Q: What are the target and the starting binder?

A: The target is a DUF3759 domain-containing protein from Trebonia kvetii, possibly a single domain of it: MLASPWCPHTGATRFLLLSRYGARAQWIKFGPMGLFSHHHARDAYDQVYGGGRPPHEVTHELLAGAAAFEAMRMYEHHRERQGIPEHHELAKELLAGFAAAEIEKHFENNRYGHLNHRDARRLAEQQAEYLWQERHGR

The starting design is a 71-residue minibinder: EEEEEEDEEDEEELAQAANRARLRRLILSAIKKFTSKAKDYSSRGDKDKKNSALAGRRSFVRALKKLDEMQ

Predicted complex (target, then binder):
Amino acid sequence: MLASPWCPHTGATRFLLLSRYGARAQWIKFGPMGLFSHHHARDAYDQVYGGGRPPHEVTHELLAGAAAFEAMRMYEHHRERQGIPEHHELAKELLAGFAAAEIEKHFENNRYGHLNHRDARRLAEQQAEYLWQERHGR
Amino acid sequence: EEEEEEDEEDEEELAQAANRARLRRLILSAIKKFTSKAKDYSSRGDKDKKNSALAGRRSFVRALKKLDEMQ
Repeated sequence: MLASPWCPHTGATRFLLLSRYGARAQWIKFGPMGLFSHHHARDAYDQVYGGGRPPHEVTHELLAGAAAFEAMRMYEHHRERQGIPEHHELAKELLAGFAAAEIEKHFENNRYGHLNHRDARRLAEQQAEYLWQERHGR
Repeated sequence: EEEEEEDEEDEEELAQAANRARLRRLILSAIKKFTSKAKDYSSRGDKDKKNSALAGRRSFVRALKKLDEMQ
């Protein structure tokens, strides 16, 4: 039962990366399973912004994925045109702001009364940072 | 040719400066919108939405500071 750098299910090298995993098991609720990759975020965007899903069927994850995809598009548009060097801190704050703005716009339309505004915003911010790391992270 | 290359570099610098100014104006506009939203939610007694709007505002304020530091 003692946590070791070795997971009984995987090889030794991966266990070194997972030695902190046992103490961080509760953290993984927002890992890759809880966040959309680029392709799935694009699908979420098409469903929400393109009208492919009735608003009452939209979940926090779907709305956040769609909002994060749009936030990422806005970020890339400005990064490419402005010659802004890649700065993680600027990208993080700008993406969080863009994601929050998109969530605010969605709640202004009064379509998502079944969803929690704060939770949708927080998830969209996390989703946008994940998309940035997927595209620009090493 | 040298004059043409110098003119092209100057035009690119002007375009980048214009785009940065455009982004800066967008950020300032977003800060104003979130400020207005926070005041509106506060007047309605909706602390959760007020705090969420302030978090969005805070993100743009930090972005503005980073953008201005880059010159």

Nothing here is measured: the structures and all effects on binding are computed predictions.

Q: Where does the binder sit?

A: Its two helices lie across a mostly helical site. The middle is nonpolar, formed by the target's Leu94, Ala96, Gly97, Phe98, Ala100 and Ala101. Around it lie the target's acidic Glu89, Glu93, Glu104 and Glu108, with Arg81 and Gln82 toward one end and His117 and Arg121 toward the other.

Q: Is changing the binder's Phe60 to Asn likely to make it stickier toward the target?

A: No, likely far less sticky. Phe60, in the second helix, rests on the target's Gly97 and Phe98, whereas Asn only grazes Gly97. Glycine has no side chain, so a broad ring can lie close against the helix there, and a small polar amide probably leaves that surface poorly covered. The starting design remains the current lead.

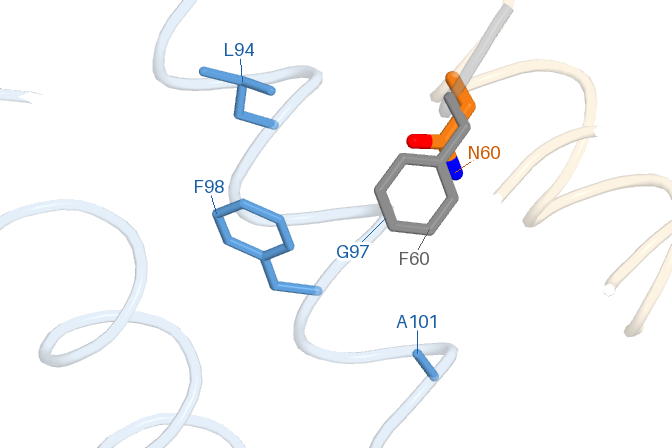
Phe60 to Asn near Gly97 and Phe98, with the old side chain gray, the new one orange and target residues blue. These views use one predicted model apiece and draw its polar contacts as dashes; a bond that most other predictions lack is treated as absent in the text.

Q: Is the variant with Ser52 to Asn, Ala55 to Gly and Phe60 to Leu a stronger binder?

A: No, it is predicted to be weaker and is dropped. In the second helix, Asn52 keeps the hydrogen bonds to the target's His117 and Arg121 and also reaches Arg118. Gly55, like Ala, hardly meets the target, while Leu60 keeps target Gly97 but loses Phe98. That loss may matter, as may glycine's tendency to loosen helices, but the effects cannot be separated.

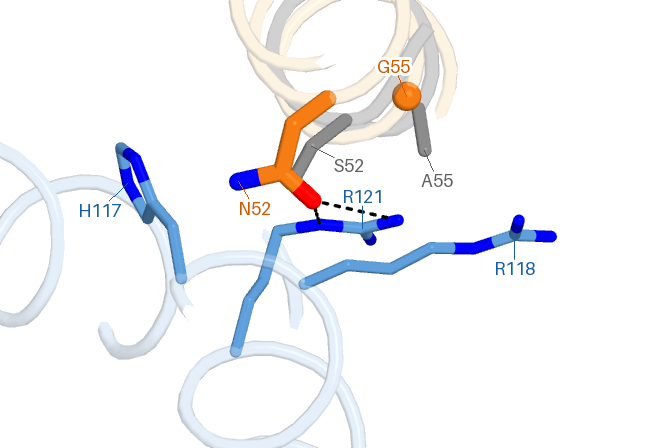
Ser52 to Asn and Ala55 to Gly, with the target's His117, Arg118 and Arg121.

Q: Does Leu26 to Val compromise binding relative to the current lead?

A: No, it is a predicted improvement and becomes the current lead. Leu26, in the first helix, lies against the target's Phe98, while the shorter Val only brushes Phe98 and His78. The contacts do not explain the gain.

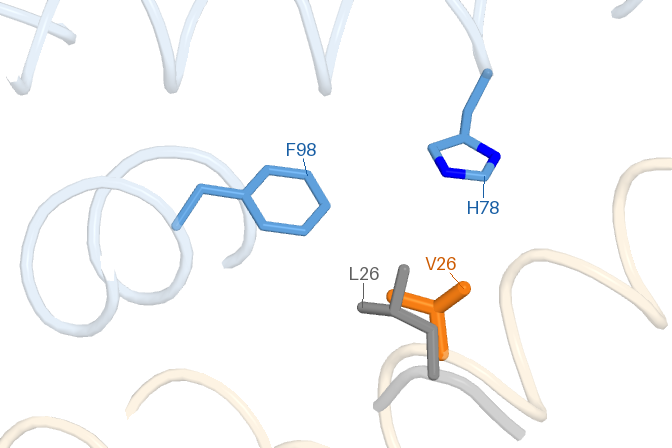
Leu26 to Val, with the target's His78 and Phe98.

Q: Are Arg22 to Lys, Lys49 to Met and Phe60 to Tyr likely to make the binder stickier?

A: No, likely less sticky, so Val26 is still the only change kept. Arg22 has no steady partner, whereas Lys22 puts its positive charge near the target's Arg81. Met49 rests on target His117 as Lys does. Tyr60 keeps the ring packing and adds hydrogen bonds to the backbone of target Gly97 and Phe98, while binder Lys37 stops packing against target Glu108. Charge repulsion or the cost of burying a hydroxyl could be responsible.

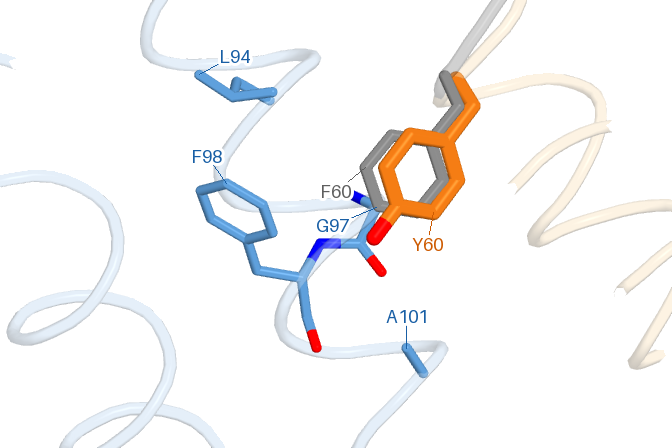
Phe60 to Tyr, with the target's Leu94, Gly97, Phe98 and Ala101.

Q: Is the variant with Asn19 to Asp, Lys37 to Ile and Tyr41 to Phe a stronger binder?

A: No, it is modelled as weaker and set aside. In the first helix, Asp19 gains a salt bridge to the target's Arg81, though binder Arg22 now sits near that same positive charge. Ile37 gives up the salt bridge to target Glu108, and Phe41, lacking a hydroxyl, loses the hydrogen bond to target Glu104. Removing the polar partners of these acids plausibly outweighs the new pairing.

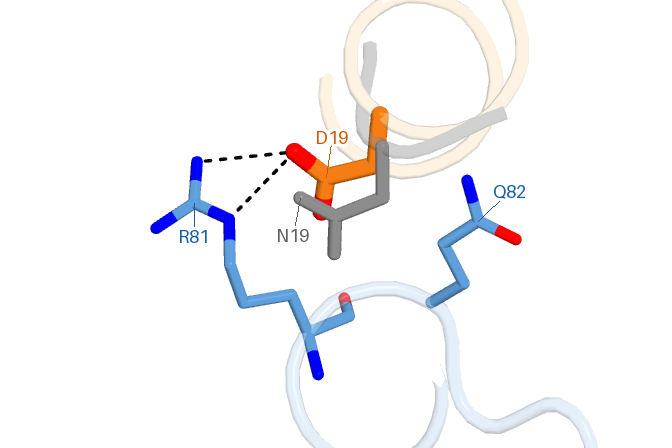
Asn19 to Asp, with the target's Arg81 and Gln82.

Q: Does Lys37 to Glu compromise binding?

A: Yes, severely in the prediction, so Lys stays. Lys37 lies along the target's Glu104 and Glu108 and forms a salt bridge with the latter. Glu puts a negative charge beside both, probably turning attraction into repulsion. Farther off, binder Leu23 loses touch with target His78.

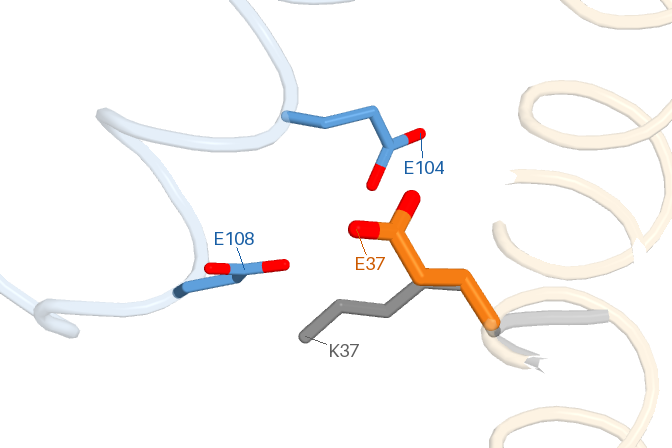
Lys37 to Glu, with the target's Glu104 and Glu108.

Q: Is Ser52 to Asp likely to make the binder stickier?

A: No, binding is likely unchanged, and Ser stays. Ser52 hydrogen-bonds to the target's His117 and Arg121. Asp keeps the bond to His117, forms a salt bridge with Arg121 and bonds to the backbone of Arg118. An acid suits this basic patch, but the cost of pulling water off the charges may cancel the benefit.

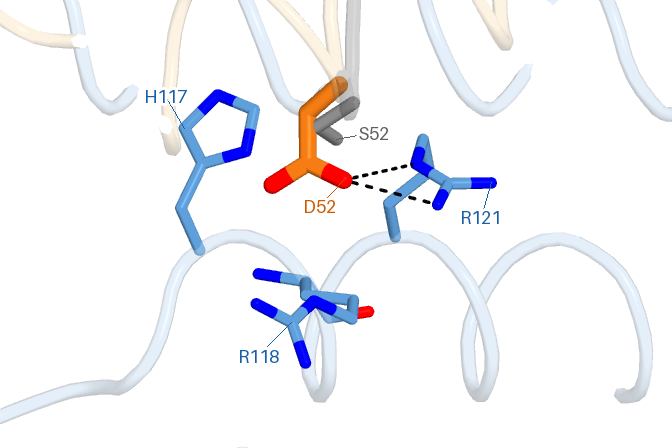
Ser52 to Asp, with the target's His117, Arg118 and Arg121.

Q: Is the variant with Leu23 to Phe, Val26 to Phe and Ser43 to Lys a stronger binder?

A: No, it is expected to bind about as well and is not adopted. In the first helix, Phe23 adds the target's Ile84 to Leu's contacts with His78 and Leu94. Phe26 settles against target Phe98, which Val only skims, and neither residue at 43 engages the target. The extra packing brings no net predicted gain.

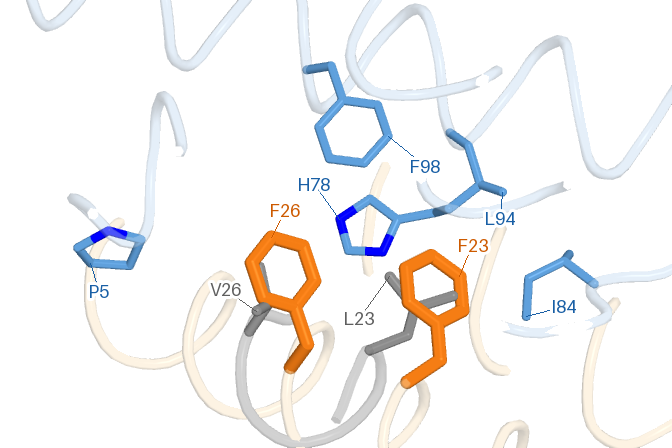
Leu23 to Phe and Val26 to Phe, with the target's His78, Ile84, Leu94 and Phe98.

Q: Do Asn19 to Gln, Phe60 to Glu and Leu67 to Ile compromise binding?

A: Yes, heavily by the prediction, and they are discarded. In the current lead, Asn19 meets the target's Arg81 and Gln82, Phe60 covers Gly97 and Phe98, and Leu67 rests on Leu90. The variant cannot be placed reliably, so its contacts are unknown. A charge in the nonpolar middle is the natural suspect, though Glu60 is not tested alone.

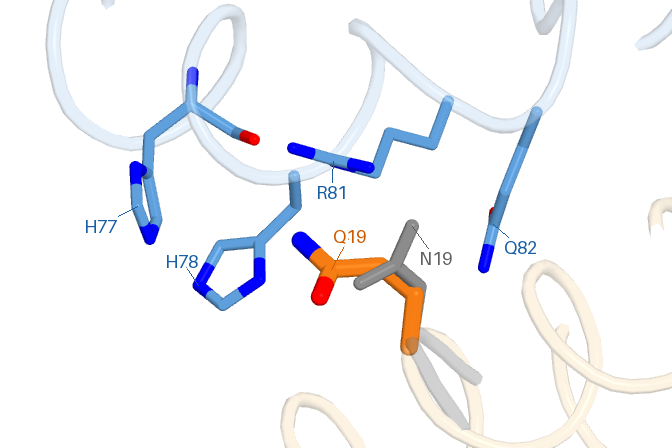
Asn19 to Gln, laid onto the earlier design's pose, with the target's His77, His78, Arg81 and Gln82.

Q: Are Leu23 to Phe, Lys33 to Trp and Ser59 to His likely to make the binder stickier?

A: Yes, likely stickier, and all three join Val26 in the current lead. Phe23 keeps the target's His78 and Leu94 and adds Gln82 and Ile84. Lys33, in the first helix, has no stable contact, but Trp spreads its large ring over target Trp6, Ala101, Glu104 and Lys105. Ser59 rests on target Ala96 alone, while His also reaches Gly97 and hydrogen-bonds to Glu93 and Glu125. Binder Arg22 gains a hydrogen bond to target Gln82 too. Wider coverage probably helps, but no single change can take the credit.

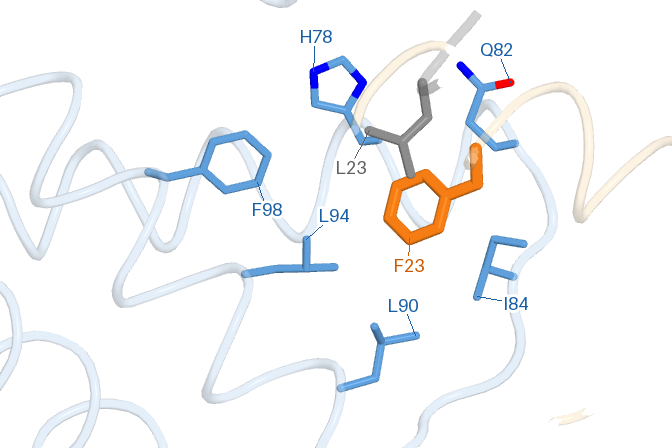
Leu23 to Phe, with the target's His78, Gln82, Ile84 and Leu94.

Q: On this background, is the Ser52 to Asp variant a stronger binder?

A: No, it is again predicted to bind about as well, so Ser remains. Asp trades the hydrogen bonds to the target's His117 and Arg121 for a salt bridge with Arg121 and contact with Arg118, apparently an even exchange.

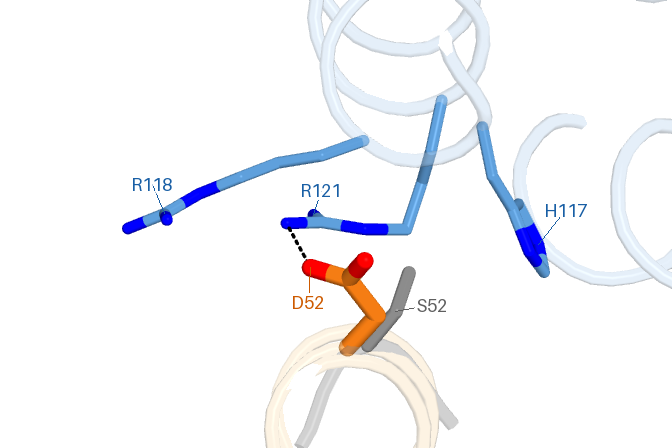
Ser52 to Asp, with the target's His117, Arg118 and Arg121.

Q: Do Arg20 to Leu, Arg22 to Glu and Asn51 to Glu compromise binding?

A: No, the variant matches the current lead in predicted binding, without replacing it. Arg20 merely brushes the target's Ile84, while Leu rests on Pro85 in the same loop. Glu22 loses the hydrogen bond to target Gln82, and position 51 stays clear of the target. These edge changes may be minor or may offset one another.

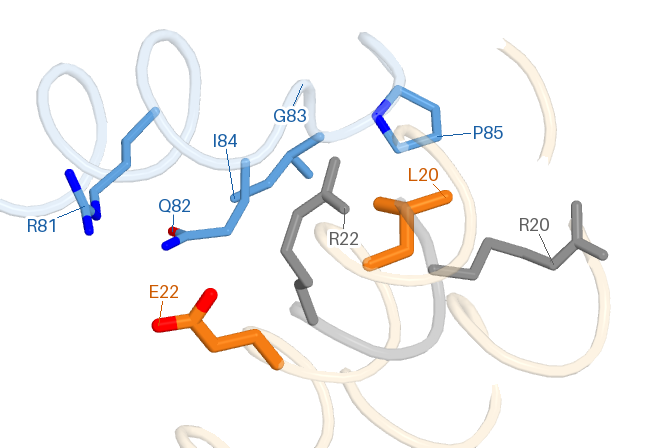
Arg22 to Glu and Arg20 to Leu, with the target's Arg81, Gln82, Ile84 and Pro85.

Q: Are Phe23 to Ile, Phe34 to Trp and Phe60 to Trp likely to make the binder stickier?

A: No, likely much less sticky, and none is kept. Ile23 holds the target's Ile84 and gains His88, but loses His78, Gln82 and Leu94. Trp34 extends beyond target Ala100 and Ala101 to Glu104 and Arg121, while Trp60 has the same partners as Phe. The binder shifts, parting its Ile27 from target Leu94 and its Lys49 and Ser52 from target His117. The larger rings may wedge it out of position.

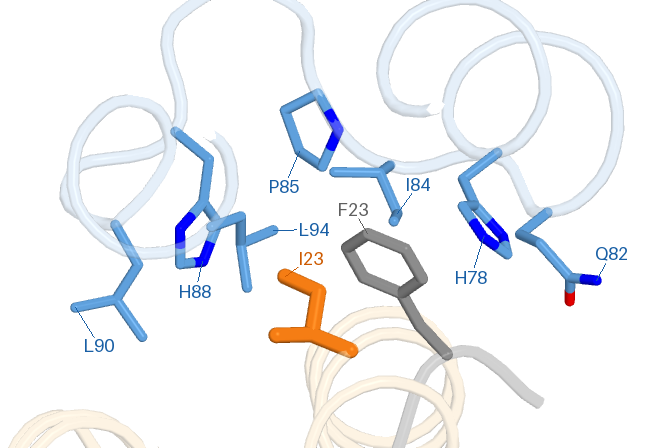
Phe23 to Ile, with the target's His78, Gln82, Ile84, His88 and Leu94.

Q: Is the Ser29 to Asn variant a stronger binder?

A: No, its computed binding is about the same, and Ser stays. Ser29, in the first helix, only grazes the target's Pro5 and Trp6, and Asn has no lasting contact, so little seems to depend on either.

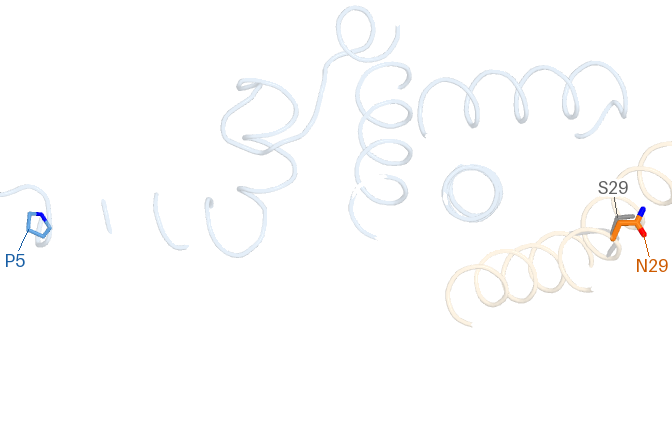
Ser29 to Asn, with the target's Pro5.

Q: Does Asp48 to Glu compromise binding?

A: No, it is predicted to match the current lead, which keeps Asp. In the second helix, Asp48 has no steady partner. The longer Glu just reaches the target's Asn116 and Arg118, probably too loosely to matter.

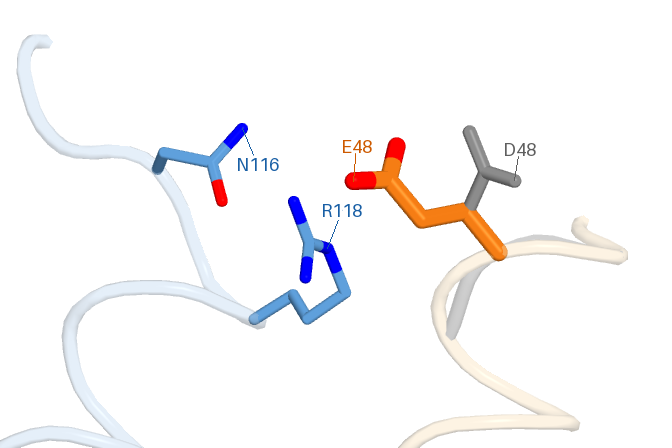
Asp48 to Glu, with the target's Asn116 and Arg118.

Q: Are Trp33 to Leu, Ala55 to Met and Arg62 to Tyr likely to make the binder stickier?

A: No, likely far less sticky, so they are dropped. Leu33 loses Trp's whole hold on the target's Trp6, Ala101, Glu104 and Lys105. Met55 gains packing against target Arg121, and Tyr62 rests on target Glu93 as Arg does, but without the complementary charge. Binder Arg22 also loses its bond to target Gln82. The missing Trp ring is a plausible cause, though not an isolated one.

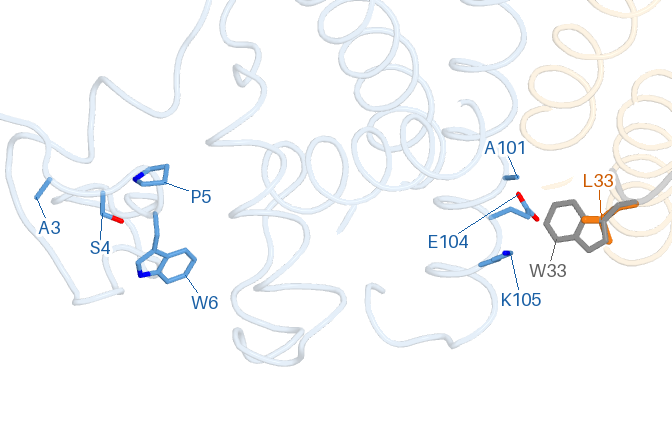
Trp33 to Leu, with the target's Trp6, Ala101, Glu104 and Lys105.

Q: Is the variant with Trp33 to Leu, Lys49 to Asn and His59 to Asn a stronger binder?

A: No, it is predicted to be weaker, and the current lead stands. Leu33 again fails to engage the target. Asn49 gains a hydrogen bond to target His117 as binder Ser52 loses its own. Asn59 still bonds to target Glu125 but not Glu93, which forms a salt bridge with binder Arg62. Both Leu33 variants fare worse, strengthening the inference that the large ring helps.

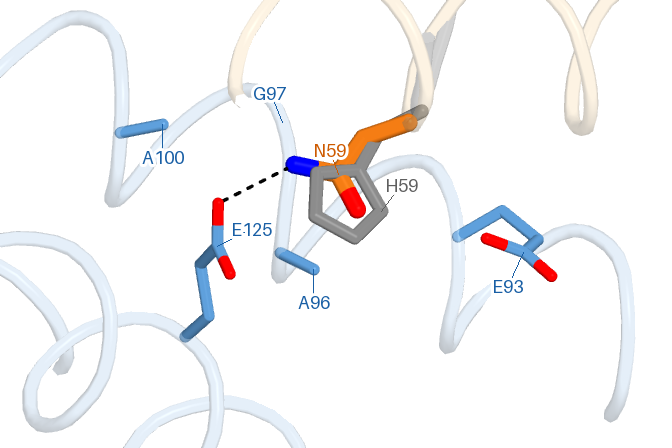
His59 to Asn, with the target's Glu93, Ala96, Gly97 and Glu125.

Q: Does Lys66 to Leu compromise binding?

A: No, predicted binding holds level, and Lys is retained. Lys66, late in the second helix, lies along the target's Glu89, Leu90 and Glu93, with a salt bridge to Glu89. Leu loses that bridge but still packs against Glu89 and Leu90. Meanwhile binder Arg62 pairs with target Glu93, which may compensate.

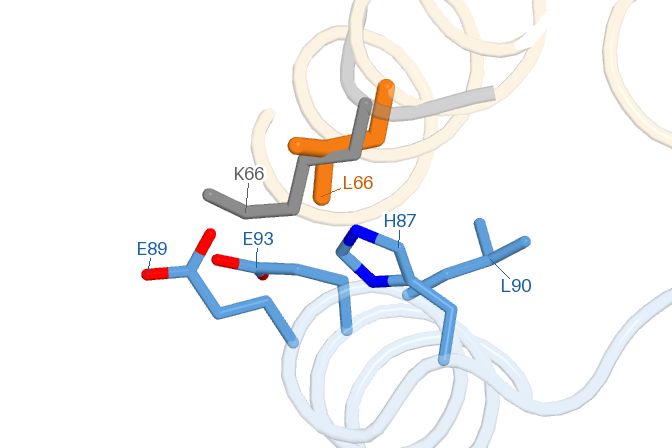
Lys66 to Leu, with the target's His87, Glu89, Leu90 and Glu93.

Q: Which design comes out best overall?

A: The one combining Leu26 to Val with Leu23 to Phe, Lys33 to Trp and Ser59 to His. It is predicted to bind better than the start, with a confidently modelled interface: EEEEEEDEEDEEELAQAANRARFRRVILSAIKWFTSKAKDYSSRGDKDKKNSALAGRRHFVRALKKLDEMQ

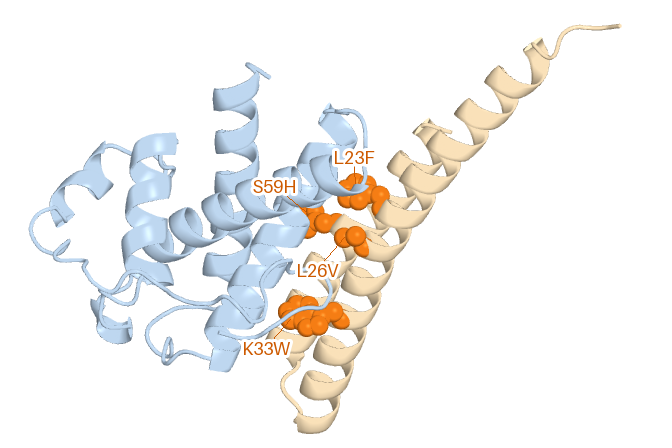
The whole final complex, with the target pale blue, the binder pale orange and side chains that differ from the start as orange spheres.

Q: What does this target want from a binder?

A: The predictions favor a close-fitting nonpolar middle. Binder Phe60 covers the target's Leu94, Gly97 and Phe98, and every variant replacing it fares worse, although only Asn is tested alone. Beside it, binder Phe34 lies on target Ala100 and Ala101, and binder Phe23 and Ile27 meet target Leu94. Val is preferred to Leu at 26. A large aromatic at 33, reaching target Trp6, and a hydrogen-bonding His at 59, between target Glu93 and Glu125, look useful, on evidence from combined changes.

Around that middle, the predictions favor a positive side chain at 37 for target Glu108, and probably a hydrogen-bond donor such as Tyr41 for target Glu104. There is more freedom elsewhere: the binder tolerates Asn at 29, Glu at 48, Asp at 52 and Leu at 66. The clearest things to avoid are an acid at 37 and a small polar residue at 60. A charge at 60, a smaller side chain at 33, and enlarging the rings at 34 and 60 together also look risky.